# A helical minibinder on a UbiC transcription regulator-associated domain

The starting design was a 93-residue helical minibinder directed at a UbiC transcription regulator-associated domain-containing protein from *Micromonospora*. All structures and binding outcomes described here were computed, and none was measured.

Target sequence: MGQPRWNTTSDRYLSPTVGDAWAAEAAASGQRGTQRILDATTLPAPDDIAQMLGLPAGASVVRRRRLILADDQPVELATSYWAASLADLTVLGDPQKIPGGTARFLAELGYHPVEVREDLTARMSTTEEEMVLQGRVPQLVQSEPVLVLTRIQLDESGQPFQVDVNVMREGQHTRYVRQAG

Starting binder: SEKLEFLQEQAQKIQELLAQAKERFEEFKKDGGSGGSFDKFLEEALKEIAEELLKIEEELEKKGFSKETIDKFMLDLNIEVIKFVFEVERLWR

The binder's third helix lay between the target's sheet, around L38, R65 and L67, and a target helix bearing E128, M131 and V132. Its second helix covered the neighbouring target stretch from R136 to L140. Each variant was made from the best design so far, called the parent.

## Between the target's sheet and helix

A50→T with F86→H was predicted to reduce affinity sharply relative to the starting design. Binder A50 had rested against target V137, and F86 against target L38, D39, R65 and E128. The variant found no reliable docking position. Both substitutions put polar groups at contact sites, and either could have been responsible.

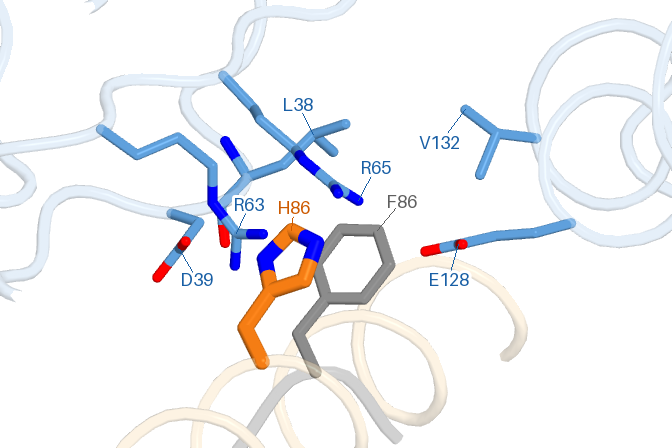
F86→H beside target L38, R65 and E128, with the old side chain gray, the new one orange and target residues blue. The close-ups each come from a single predicted structure, whose polar contacts are dashed; only those that persist from model to model count as bonds in the text.

With L54→K and V81→Q, predicted affinity held about steady. Binder L54 had leaned on target L140, while V81 only grazed target V137. Neither replacement kept a consistent contact, and binder A50 also left V137, which suggested that these contacts contributed little at this stage.

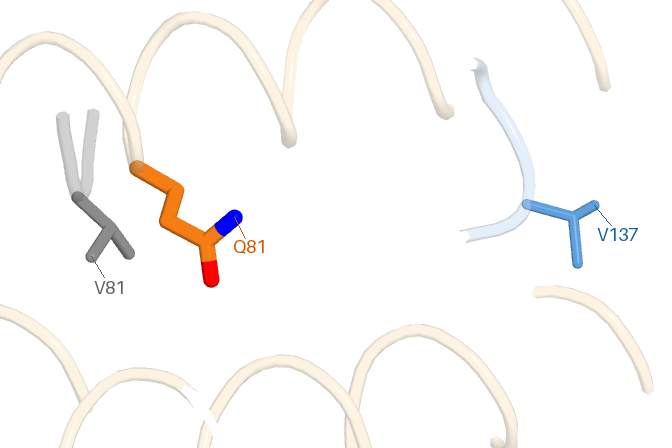
V81→Q near target V137.

F86→Q alone came out probably far looser than the parent. The ring's contacts with target L38, D39, R65 and E128 gave way to a complex that could not be placed with confidence. Despite the charges nearby, the site seemed to need a broad ring against the leucine and the hydrocarbon stems of its neighbours, which a flexible amide could not supply.

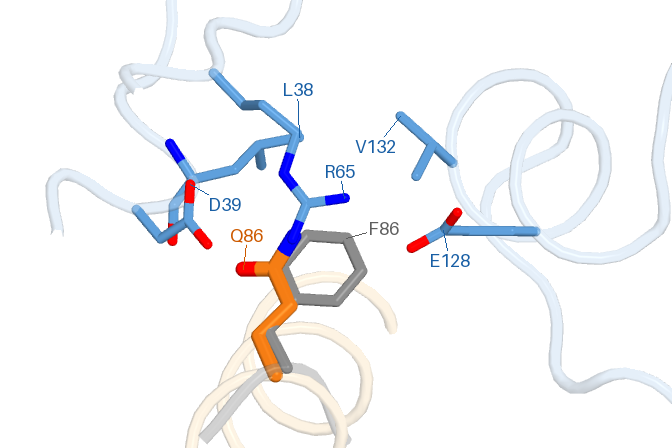
F86→Q laid onto the earlier design's pose, among target L38, D39, R65 and E128.

Carrying R90→D, the binder was expected to attach more firmly. The arginine had touched and hydrogen-bonded to target T41, whereas the aspartate formed a salt bridge with target R63. That pairing apparently outweighed both a like charge nearby, target D39, and the loss of binder K83's contact with target L38. This variant became the parent.

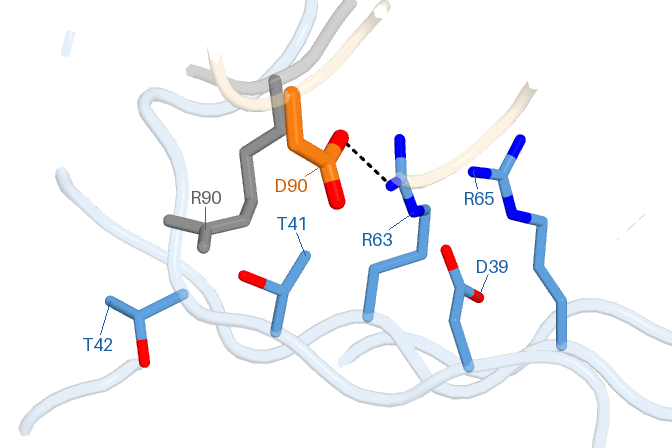
R90→D with target D39, T41 and R63.

For F86→Y, the prediction was essentially no change in binding. Tyrosine kept the contacts with target L38, D39, R65 and E128, though not the one phenylalanine made with V132 in this parent. An added hydroxyl seemed tolerable as long as the large ring remained. The parent kept its phenylalanine.

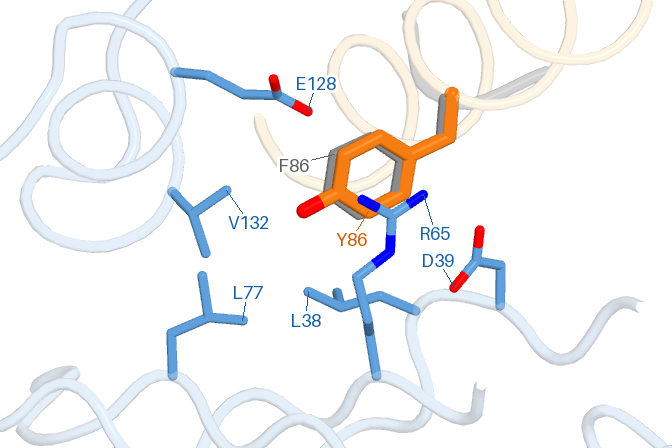
F86→Y among target L38, R65, E128 and V132.

E57→T, F86→R and E89→N together were predicted to weaken binding greatly. Binder E57 had only brushed target R136, and E89 had sat near the like charge of target E128, so neither looked costly to replace. No dependable complex emerged. Given the glutamine result, losing the ring at binder position 86 was the likeliest cause, perhaps worsened by putting an arginine beside target R65.

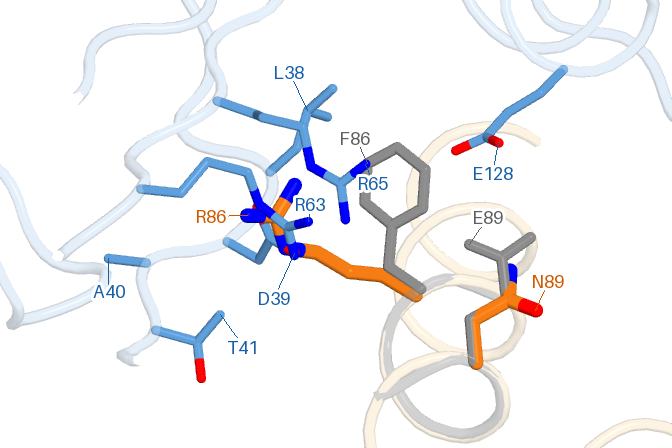
F86→R and E89→N laid onto the earlier design's pose, near target L38, R65 and E128.

With I49→L, E57→Q and I82→T, modelled affinity fell. Binder position 49 lost a marginal contact with target V137, and position 57 still just reached target R136. The clearer change was at binder position 82, where isoleucine had touched target M131 and V132 but threonine kept only V132. Binder F86 also lost V132. A hydroxyl may have suited this greasy patch poorly, though it was not tested alone.

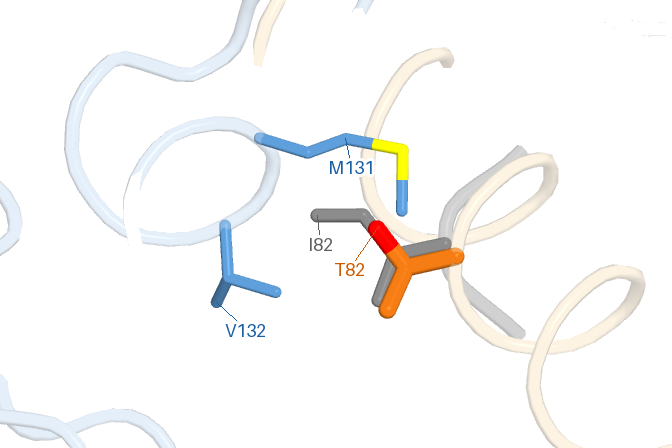
I82→T beside target M131 and V132.

The combination of I82→V, F86→W and E89→R was judged probably tighter than the parent. Valine, shaped like threonine but nonpolar, kept both target M131 and V132. Tryptophan held target L38 and R65 and reached L77, giving up D39, E128 and V132. Arginine turned the like-charge encounter with target E128 into a salt bridge.

Elsewhere, binder L53, L75 and N78 gained contacts with target V137, P74 and R136 respectively. Binder I79 left target R36 and L67, and binder E43 lost a backbone hydrogen bond to target Q139. The larger ring and the matched charge were both plausible contributors, and all three substitutions were carried forward.

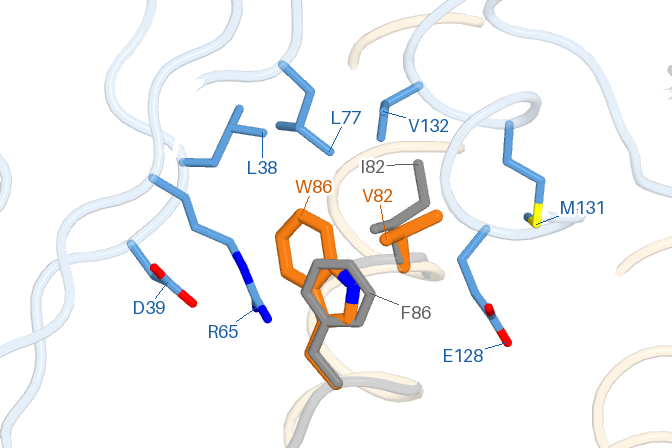
F86→W and I82→V, with the old binder laid onto the new pose, among target L38, R65, L77, M131 and V132.

## The target's M131 to L140 stretch

Carrying A50→D, N78→L and D90→R, the binder was expected to attach far less firmly. It no longer settled into a credible position. The substitutions put a charge against target V137, removed the amide that bonded to the backbone of target G135, and took away the partner of target R63. The starting design had docked with arginine at position 90, so that reversal alone seemed an unlikely explanation.

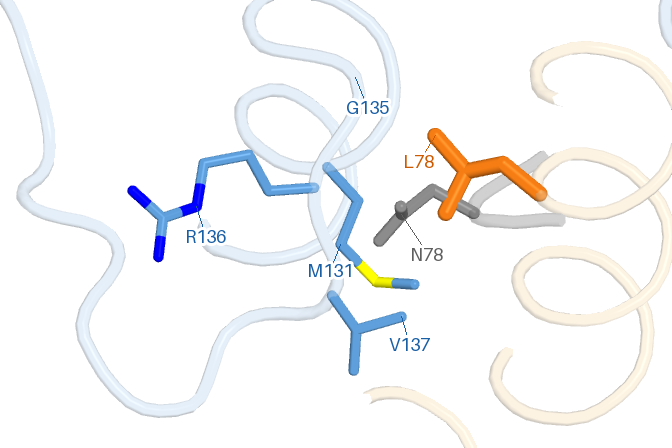
N78→L near target M131, G135 and R136.

The prediction for A50→F with I56→T was enhanced binding. Where alanine had touched target V137, phenylalanine lay against target M131 and P138, and a backbone hydrogen bond linked it to target Q139. Binder N78 shifted from target G135 and R136 to bond with the backbone of M131, and binder V82 gained target E128. Binder position 56 had no lasting contact before or after, so the ring covering nonpolar surface was the more likely source of the gain. Both substitutions entered the parent.

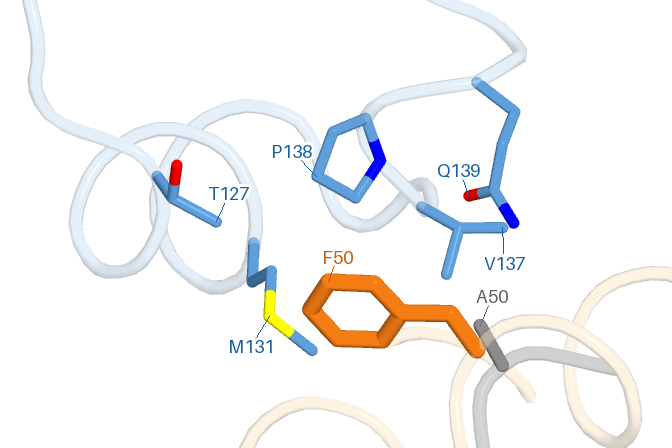
A50→F with target M131, V137, P138 and Q139.

L7→K with K83→Q was predicted to preserve affinity. Binder position 7, in the first helix, stayed clear of the target. At binder position 83, the lysine's contact with target L38 became a glutamine hydrogen bond to the same residue's backbone, apparently an even trade. Neither substitution was kept.

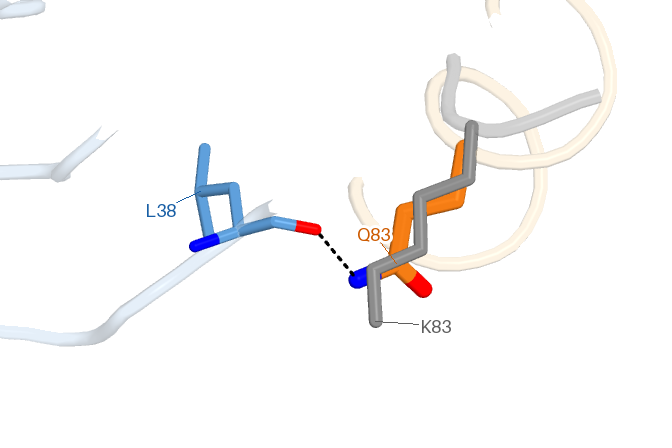
K83→Q beside target L38.

With F50→V, L54→H and R89→E, computed affinity dropped. Valine only skimmed target V137, losing the contacts with M131 and P138 and the bond to Q139. Histidine met target V137 where leucine had met L140, and glutamate again faced the like charge of target E128. Since binder position 54 had earlier tolerated lysine, the lost ring and salt bridge were the stronger suspects.

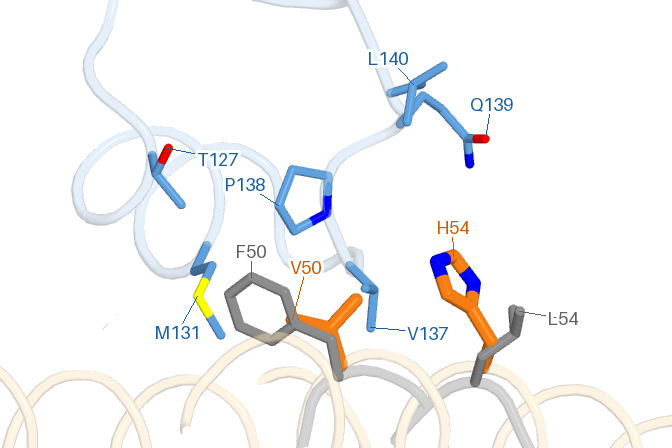
F50→V and L54→H near target M131, V137, P138 and L140.

## Along the binder's third helix and its margins

L75→N, N78→M and R93→L came out probably much looser than the parent. Binder L75 had bridged target L67, P74, V132 and G135. Asparagine kept G135 and bonded to the backbone of V132, but let go of L67 and P74. Methionine spread over target M131, G135, R136 and V137, at the cost of N78's backbone hydrogen bond. Binder position 93 lost its faint contact with target A45 and P46.

Binder W86 gained target V132, but binder F50, V81 and V82 lost links to target Q139, M131 and E128 respectively. The new contacts evidently did not replace the old ones.

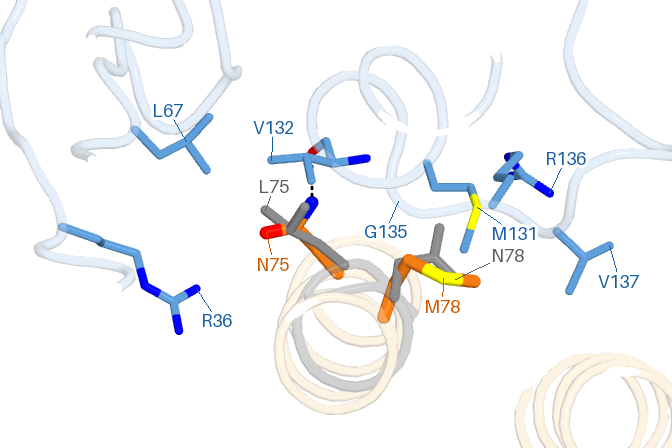
L75→N and N78→M among target L67, M131, V132 and G135.

Carrying G35→K and V85→I, the binder was expected to hold about as firmly as before. Binder position 35 remained off the interface, and isoleucine lay against target E128 just as valine had. The extra carbon found no new partner, and the parent stayed as it was.

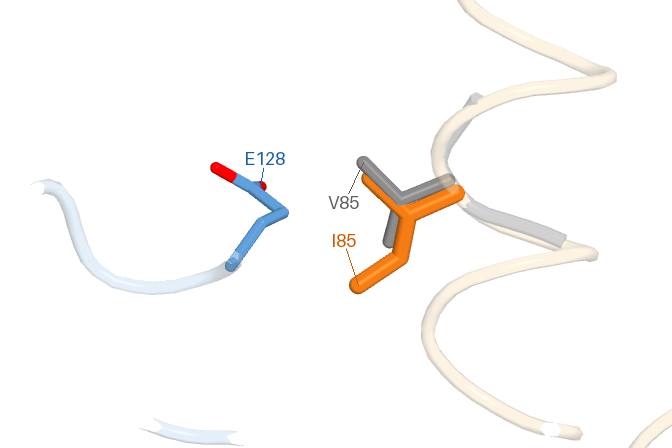
V85→I beside target E128.

For L75→T with R93→L, the prediction was reduced binding. Threonine hardly reached target G135 and lost L67, P74 and V132, while binder position 93 again left target A45 and P46. Binder K83 gained a hydrogen bond to the backbone of target L38. A short polar side chain probably left the leucine's site underfilled, although R93→L accompanied both this and L75→N and could not be cleared of blame.

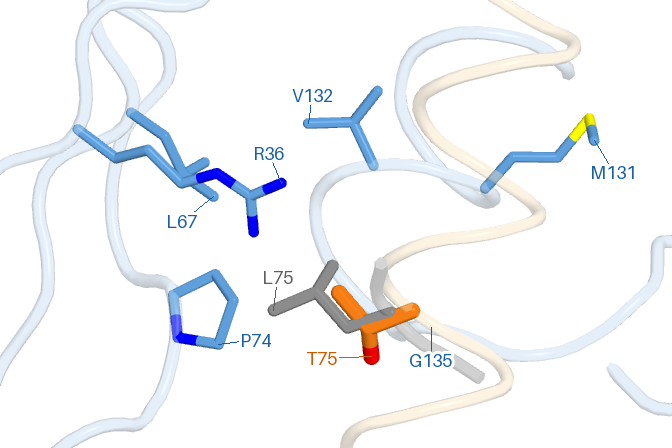
L75→T near target L67, P74, V132 and G135.

E51→S was predicted to leave affinity about the same. Glutamate and serine each made only glancing contact with target Q139, so neither length nor charge seemed to matter much at this edge. The substitution was not retained.

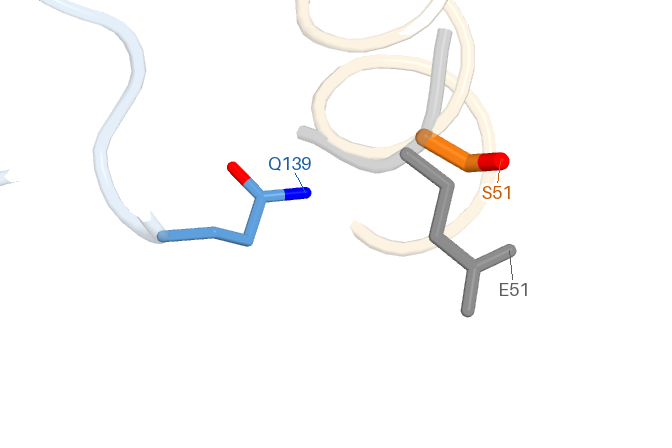
E51→S near target Q139.

With L75→Y and V85→S, modelled affinity declined. Tyrosine kept the leucine's partners and added a hydrogen bond to the backbone of target V132, while serine stayed against target E128 and bonded to it. Binder I79 and W86 gained target V132, and binder K83 bonded to the backbone of target L38. The one interaction lost was binder N78's bond to the backbone of target M131. That loss may have mattered, but the contacts did not clearly explain the result.

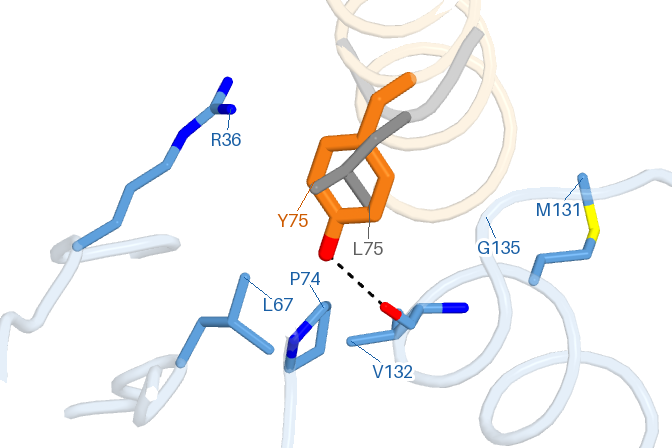
L75→Y among target L67, P74, M131 and V132.

## The whole interface

The best design carried A50→F, I56→T, I82→V, F86→W, E89→R and R90→D. It was predicted to bind far better than the starting design, with a confidently modelled interface.

Final binder: SEKLEFLQEQAQKIQELLAQAKERFEEFKKDGGSGGSFDKFLEEALKEIFEELLKTEEELEKKGFSKETIDKFMLDLNIEVVKFVWEVRDLWR

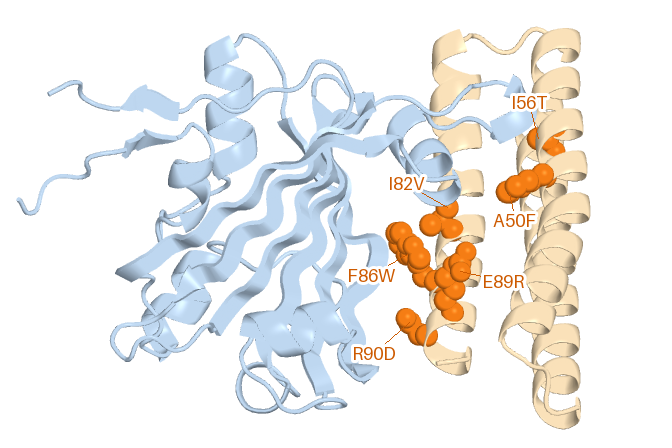
The final complex, with the target pale blue, the binder pale orange and side chains that differ from the start as orange spheres.

The predictions favored a large aromatic ring at binder position 86, against target L38 and R65, and phenylalanine at binder position 50, over target M131 and P138. They also favored a nonpolar valine at binder position 82, against target M131 and V132, and keeping binder L75 against target L67 and P74. Binder N78 was best left to bond with the target's backbone.

Around this core, the preferred charges complemented the target's, with binder D90 facing target R63 and binder R89 facing target E128. The original salt bridges from binder E57 to target R136 and from binder D76 to target R36 were also present in the final model. Binder positions 51, 54, 81 and 83 appeared more forgiving.

The predictions argued against removing the large ring at binder position 86 and, less directly, against small polar residues at 50, 75 and 82 or an acid at 89. Extra hydrogen bonds did not by themselves improve predicted binding. The preferences at positions 86 and 90 had support from single substitutions, while the others were inferred from combinations.